# Substitutions in a nanobody directed at a Ferrovibrio DUF6624 protein

The target was a DUF6624 domain-containing protein from Ferrovibrio, possibly a single domain of it. Its largely helical site combined nonpolar patches with many charged side chains.

Target sequence: MDQSLRQKLIGMVEDARRLRAVLAADGSLFQGYNEQLRNLHNTHAKTLADIVDAKGWPGRMLVGEDGAAAAWMIVQQAIGLPRFMRACLEVIEAAAAKGDVPRWQVALLTDRICWLEGRPQVYGTQFDWDANGELSPVPIADEATVDARRALADLIPLVDGIRQRRTEAKQNGESAPPANEAATRRRDFDDWAKAIGWRS

Starting nanobody (VHH): EVQLLESGGGLVQPGGSLRLSCAASGRNLDRYIMAWFRQAPGKERELVSEIIGGVLLLYADSVKGRFTISRDNSKNTLYLQMNSLKPEDTAVYYCNALRDYLNPRSQYWGQGTLVTVSS

Predicted structure:
Amino acid sequence: MDQSLRQKLIGMVEDARRLRAVLAADGSLFQGYNEQLRNLHNTHAKTLADIVDAKGWPGRMLVGEDGAAAAWMIVQQAIGLPRFMRACLEVIEAAAAKGDVPRWQVALLTDRICWLEGRPQVYGTQFDWDANGELSPVPIADEATVDARRALADLIPLVDGIRQRRTEAKQNGESAPPANEAATRRRDFDDWAKAIGWRS
Amino acid sequence: EVQLLESGGGLVQPGGSLRLSCAASGRNLDRYIMAWFRQAPGKERELVSEIIGGVLLLYADSVKGRFTISRDNSKNTLYLQMNSLKPEDTAVYYCNALRDYLNPRSQYWGQGTLVTVSS
Repeated sequence: MDQSLRQKLIGMVEDARRLRAVLAADGSLFQGYNEQLRNLHNTHAKTLADIVDAKGWPGRMLVGEDGAAAAWMIVQQAIGLPRFMRACLEVIEAAAAKGDVPRWQVALLTDRICWLEGRPQVYGTQFDWDANGELSPVPIADEATVDARRALADLIPLVDGIRQRRTEAKQNGESAPPANEAATRRRDFDDWAKAIGWRS
Repeated sequence: EVQLLESGGGLVQPGGSLRLSCAASGRNLDRYIMAWFRQAPGKERELVSEIIGGVLLLYADSVKGRFTISRDNSKNTLYLQMNSLKPEDTAVYYCNALRDYLNPRSQYWGQGTLVTVSS
């Protein structure tokens, strides 16, 4: 175990916690994705990139379970760095094959990349509002066999996942954007994804 | 539907201990970021502690070494063990579950439990 690297990763997430505490105190933490927090997430992603280049993926064997949880937090928030997030998926897949990373993390990251790229997802873990105003999985490749893939990734059956996500959304007061804004929101997301380098 | 219900608050002398519980009902919150917040009279709500992935435990500097966050997934319950309590720990303590920092609207709050530390 590399104790120094473990503490560095945990320290980065502690710095994010301190910023979130400041943003909670001024009320802005819960008003959308804060620019200061976004900048810190990008800085952490760049530091993680250096770590991965030098040491490989910092899984539980290298940095312990809490260090690995810190690395996972950093990479799943790295949506501003497409090339880095894509590269991380390959090393995380290799780590999961050795039992060093939970398989569900591979599934979530795979699908997040697919969704950001506008491609059908593999496991059905990413959701968006459909034309009927329902929260639904975005298109899934080879959907007839998705539950076999989900089981191998330690995910519950798709139908149960959909039910859970919809129940959660209703309880949190989440609702589809008004129909007259839905196309604009999808276009804005697509424009952002092109600008950042997720889509062409 | 998900509800978070805090318990374990009360009146305690300085140096004493309390254990707060937050029972979650309605769904399994395994992948949520679970947290305790507190709000003292006349002050803003502050983040006290978080547990990420069930294994990464984070604390505000003011409570580090005295408070311990934990989670029992079999009971779907979050705990905060508070030791060496001080008058400045007096506050209403809130349980929070957040799905994703990138979407802060996907979160749940409890109603709070009052902790009073006085001699």

Initially, the binder's CDR2 lay against target Ile10, Ala69 and Met73, while CDR1 and CDR3 converged on target Glu168. Numbering is sequential along each chain. All structures and binding changes described here were predicted computationally, not observed. Each step modified the baseline, meaning the best design so far.

## 1. L56N

With L56N in CDR2, the modelled interface deteriorated sharply. The leucine had rested against target Ile10, Val13, Asp66, Ala69 and Ala70, whereas the variant could not be placed reliably. A polar amide probably suited this mostly nonpolar patch poorly.

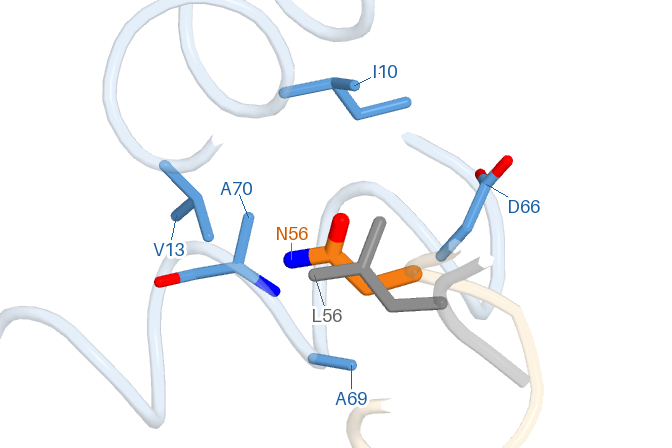
L56N overlaid on the earlier pose, with the old side chain gray, the new orange, and target Ile10, Val13, Asp66, Ala69 and Ala70 blue. Here and below, any dashes link polar atoms that lie close in one sampled model; only those that persist from model to model count as bonds in the text.

## 2. P104H

P104H in CDR3 was computed to be favorable and was carried forward. Proline had touched only target Phe30. Histidine contacted Phe30, Gln31 and Gly32 and hydrogen-bonded to the Phe30 and Gly32 backbone, which plausibly explained the gain.

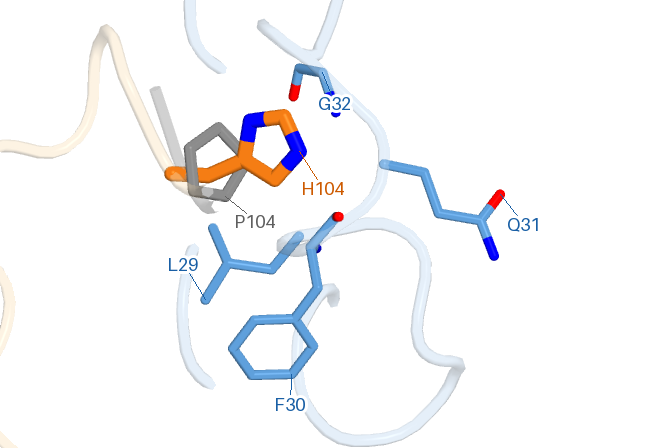
P104H beside target Leu29, Phe30, Gln31 and Gly32.

## 3. Q107I

Q107I in CDR3 left the modelled interface about as good as before and was not retained. Glutamine had grazed target Phe30 and Asn172. Isoleucine packed against Phe30, but binder Arg27 lost its salt bridge to target Glu168, perhaps cancelling any benefit.

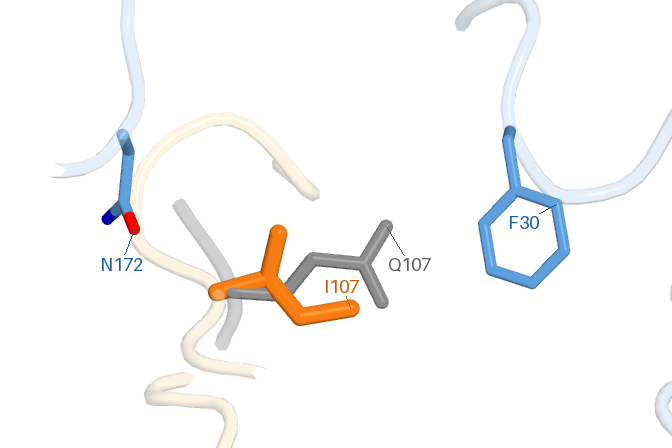
Q107I with target Phe30 and Asn172.

## 4. R31H+S106D

R31H+S106D was expected to give a much weaker binder. In CDR1, Arg31 had contacted target Trp104 and hydrogen-bonded to the Asp154 backbone; in CDR3, Ser106 had skimmed target Glu168, Asn172 and Glu174. No dependable pose emerged, and the two effects could not be separated.

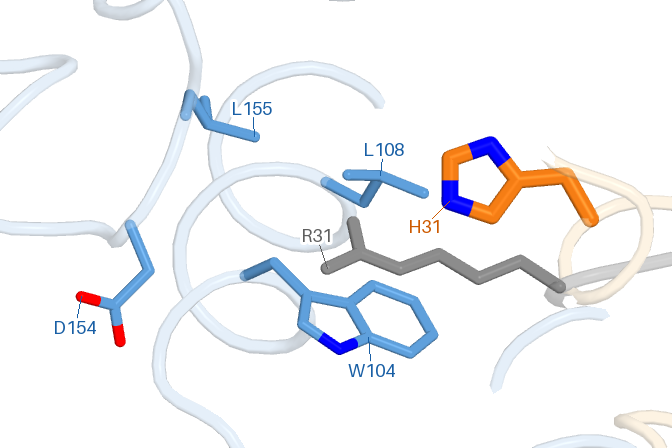
R31H near target Trp104, Leu108, Asp154 and Leu155.

## 5. R99Q

The modelled interface deteriorated with R99Q in CDR3. Arginine had formed a salt bridge with target Glu168 despite lying against the like-charged Arg165. Neutral glutamine kept no stable contact, suggesting that the attraction had outweighed the repulsion.

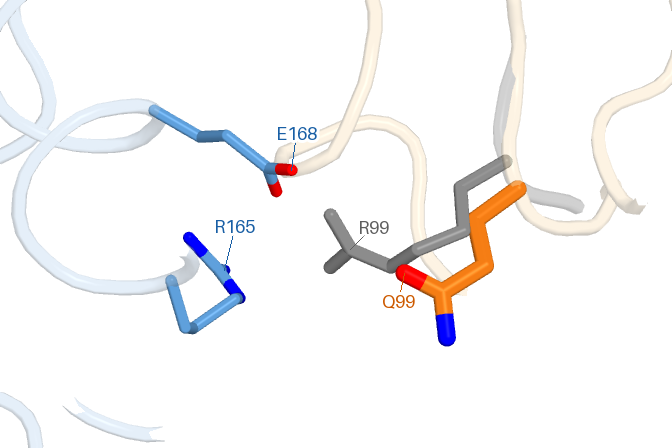
R99Q with target Arg165 and Glu168.

## 6. S106Q

S106Q was computed to be unfavorable. Like serine, glutamine only brushed the target, now at Arg165, Asn172 and Glu174. These contacts offered little explanation, although elsewhere binder Leu58 lost its packing against target Glu14.

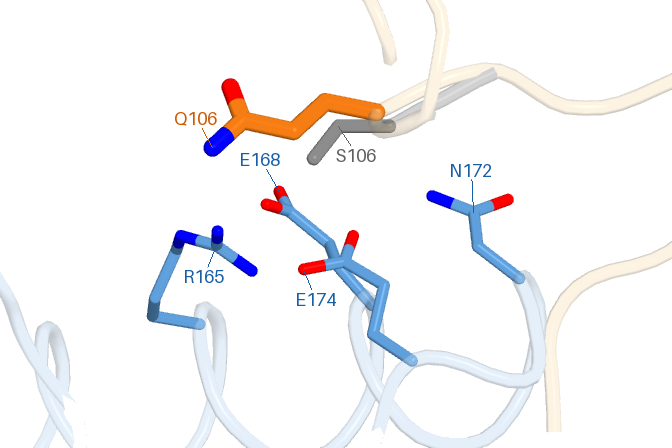
S106Q near target Arg165, Glu168, Asn172 and Glu174.

## 7. L58Y+S106K

The L58Y+S106K variant was expected to be a far weaker binder. Leu58 in CDR2 had lain against target Glu14 and Arg17, and the variant had no reliable placement. Either larger side chain might have crowded the interface.

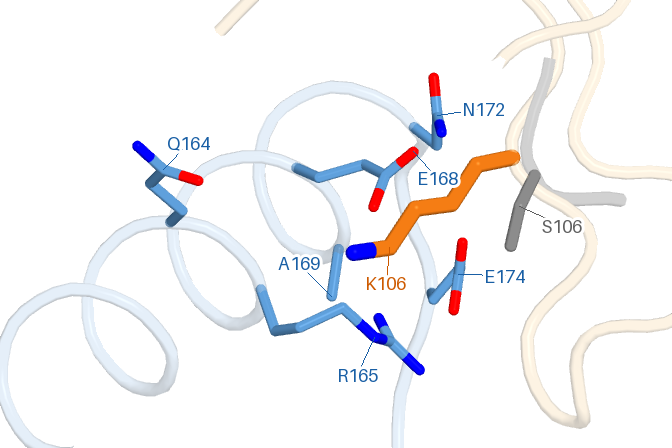
S106K overlaid on the earlier pose, near target Arg165, Glu168, Asn172 and Glu174.

## 8. H104P+S106D

H104P+S106D was computed to be strongly unfavorable. It removed the histidine that bonded to the target backbone, and no trustworthy pose remained. The variant was simply the starting design plus S106D, implicating the aspartate, possibly through repulsion from target Glu168 and Glu174.

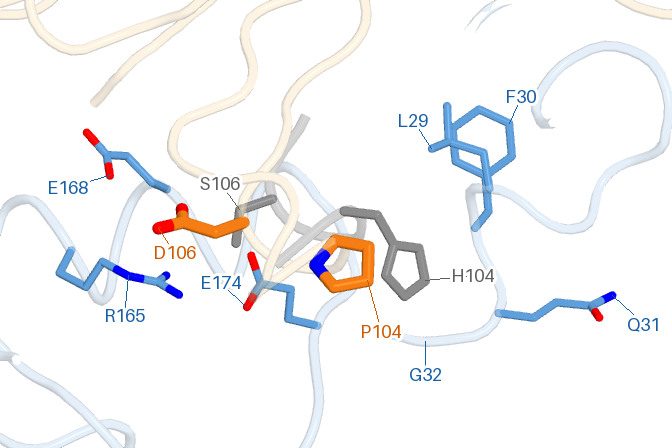
H104P+S106D with target Phe30, Gly32, Glu168 and Glu174.

## 9. G53F+L57K

With G53F+L57K in CDR2, the modelled interface improved greatly, and both substitutions entered the baseline. Where glycine had made no lasting contact, phenylalanine packed against target Trp72, Met73 and Trp104, a nonpolar cluster well suited to an aromatic ring. Neither residue at binder position 57 engaged the target steadily, but this step did not isolate either substitution.

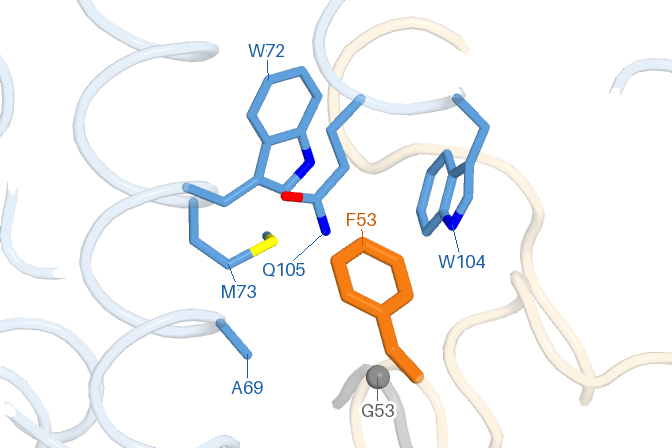
G53F beside target Trp72, Met73 and Trp104.

## 10. L98Q

L98Q in CDR3 was expected to give a stronger binder and was kept. Leucine had lacked stable target contacts, while glutamine lightly touched target Arg17 and Arg20. The backbone of binder Tyr59 also gained hydrogen bonds to target Glu14 and Arg18, so the benefit may have been partly indirect.

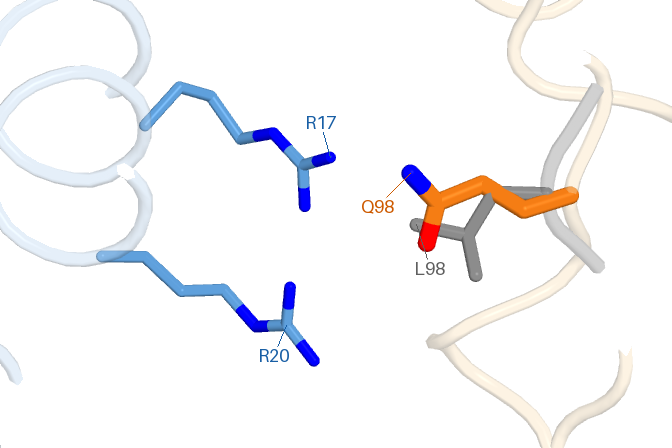
L98Q with target Arg17 and Arg20.

## 11. R31Y

R31Y made the modelled interface deteriorate markedly. Tyrosine preserved the contacts with target Trp104 and Asp154 and added Leu155. However, the nanobody shifted and its Arg27 lost the salt bridge to target Glu168, suggesting that the ring fitted at a cost elsewhere.

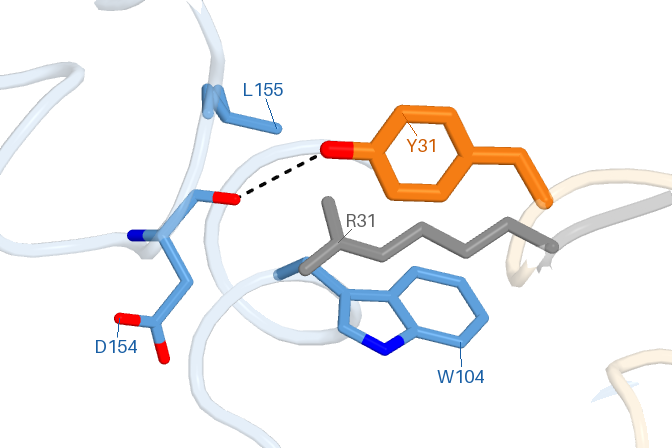
R31Y beside target Trp104, Asp154 and Leu155.

## 12. H104S

H104S was computed to be unfavorable. In the current baseline, binder His104 had changed partners, packing against target Leu135 and hydrogen-bonding to Glu174 and, through its own backbone, Arg165. Serine bonded only to Arg165 and was probably too short to span these partners.

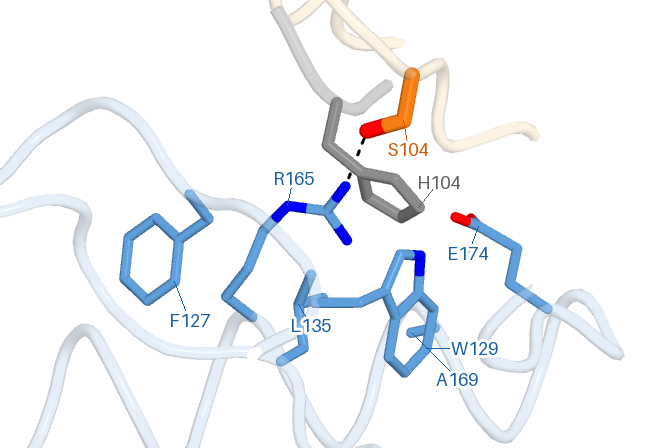
H104S near target Leu135, Arg165 and Glu174.

## 13. R31V

A much weaker binder was expected from R31V. Valine still touched target Trp104 but lost the hydrogen bond to the Asp154 backbone. As with tyrosine, the nanobody moved and its Arg27 lost the bridge to target Glu168, suggesting that arginine at position 31 helped hold CDR1 in place.

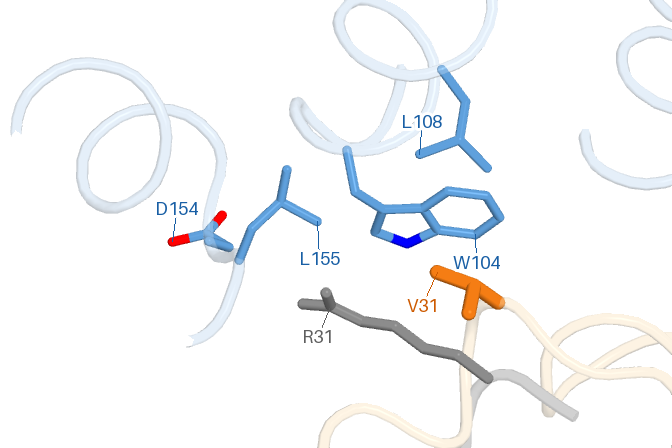
R31V with target Trp104, Leu108, Asp154 and Leu155.

## 14. H104P

The modelled interface deteriorated with the reversion H104P. Proline lay against target Leu29 and Phe30 instead of Leu135, Arg165 and Glu174. Its rigid ring donates no hydrogen bonds and probably could not support histidine's arrangement.

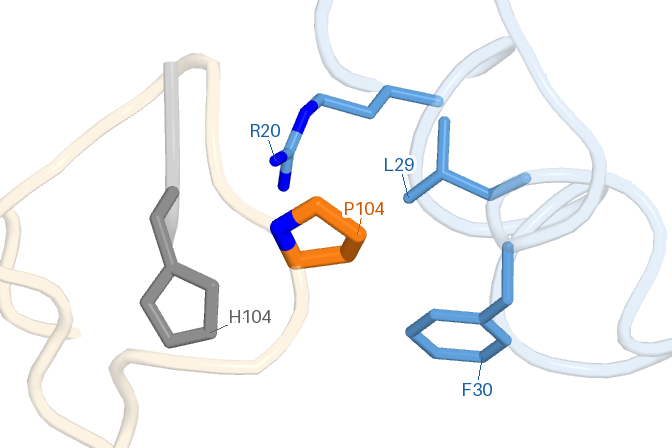
H104P with target Arg20, Leu29 and Phe30, the old binder overlaid on the new pose.

## 15. L58S+H104D

L58S+H104D was computed to be highly unfavorable. Serine kept leucine's contact with target Glu14 but lost Arg17. Aspartate formed a salt bridge with target Arg165, yet sat near the like-charged Glu168 and gave up Leu135 and Glu174. Reduced packing and repulsion could both have contributed.

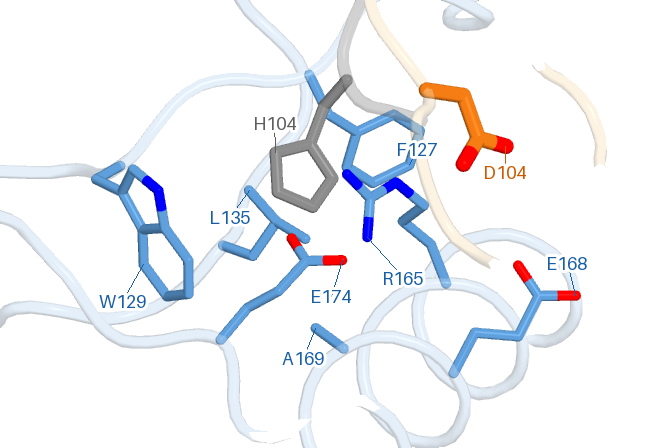
H104D near target Leu135, Arg165, Glu168 and Glu174.

## 16. F53G+H104P

The double reversion F53G+H104P was expected to be a far weaker binder. Glycine lost the packing against target Trp72, Met73 and Trp104, proline touched Phe30, and the pose changed. The decline exceeded that from H104P alone, supporting a contribution from binder Phe53.

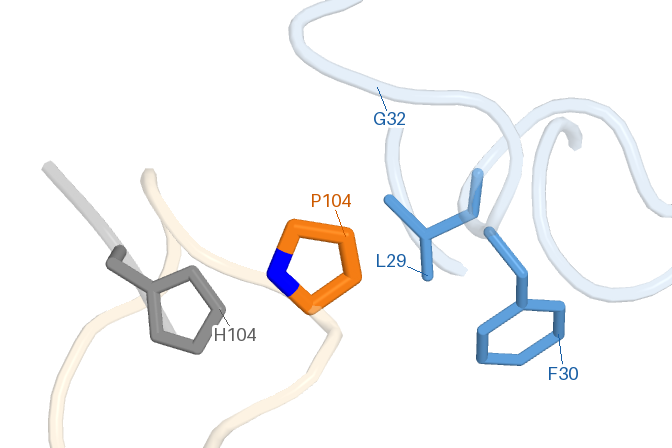
H104P with target Leu29, Phe30 and Gly32, the old binder overlaid on the new pose.

## 17. N103D

With N103D in CDR3, the modelled interface deteriorated severely. Asparagine had packed against target Trp115 and Gln126 and hydrogen-bonded to the Phe127 backbone. Aspartate, similar in size but lacking the amide donor, paired with target Arg165 instead, which apparently did not compensate.

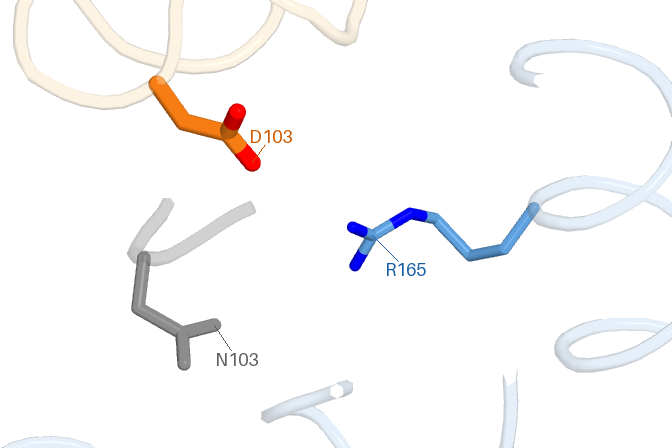
N103D with target Arg165, the old binder overlaid on the new pose.

## 18. I33F+S106D

I33F+S106D was computed to be very unfavorable. In CDR1, phenylalanine packed against target Arg17 and Met73, which isoleucine had only grazed. Aspartate kept serine's contact with target Glu168 but brought negative charge near it and Glu174. Repulsion would fit the other S106D variants, although a cost from I33F was not excluded.

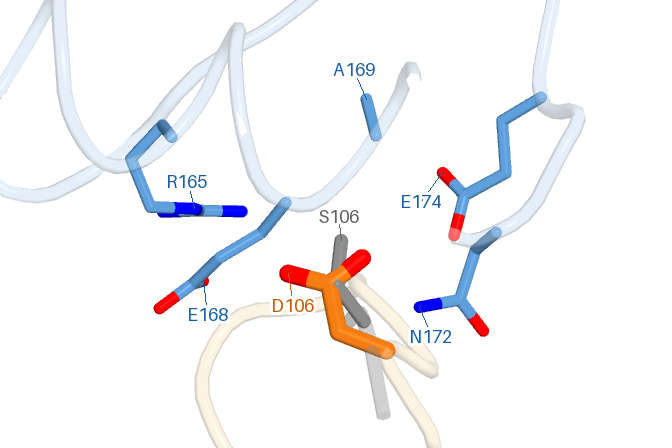
S106D near target Arg165, Glu168, Asn172 and Glu174.

## Final design

The best design came from step 10 and carried G53F+L57K+L98Q+P104H. It was expected to be a much stronger binder than the starting nanobody, and its interface was predicted with confidence.

Final sequence: EVQLLESGGGLVQPGGSLRLSCAASGRNLDRYIMAWFRQAPGKERELVSEIIFGVLKLYADSVKGRFTISRDNSKNTLYLQMNSLKPEDTAVYYCNAQRDYLNHRSQYWGQGTLVTVSS

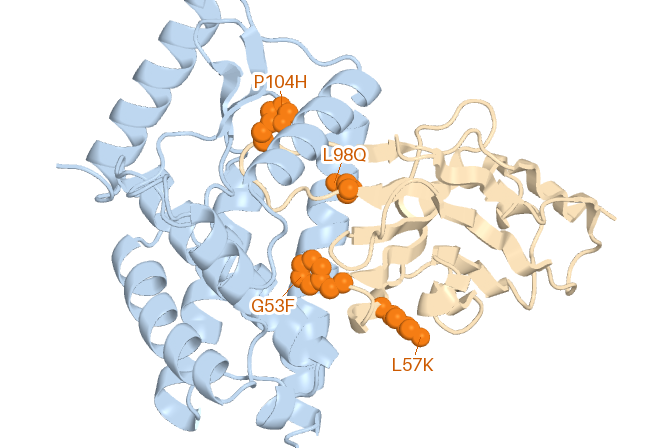
The final complex, with the target pale blue, the binder pale orange and side chains differing from the start as orange spheres.

## What the target wants from a binder

In CDR2, the predictions favored hydrophobic packing: leucine at 56 against target Ile10, Ala69 and Ala70, and an aromatic ring at 53 against target Trp72, Met73 and Trp104. In CDR1, they favored arginine at 31, reaching target Trp104 and the Asp154 backbone.

In CDR3, they favored specific polar groups: glutamine at 98 near target Arg17 and Arg20, arginine at 99 for target Glu168, a neutral amide at 103 for the target Phe127 backbone, and histidine at 104 between target Leu135, Arg165 and Glu174. Small, neutral serine remained preferable at 106.

The predictions argued against a polar residue at binder position 56 and against acidic residues at 103 and 106. Replacements of binder Leu58 and aspartate at 104 also fared poorly, though only tested in pairs. An added contact or salt bridge was often insufficient when established interactions were lost.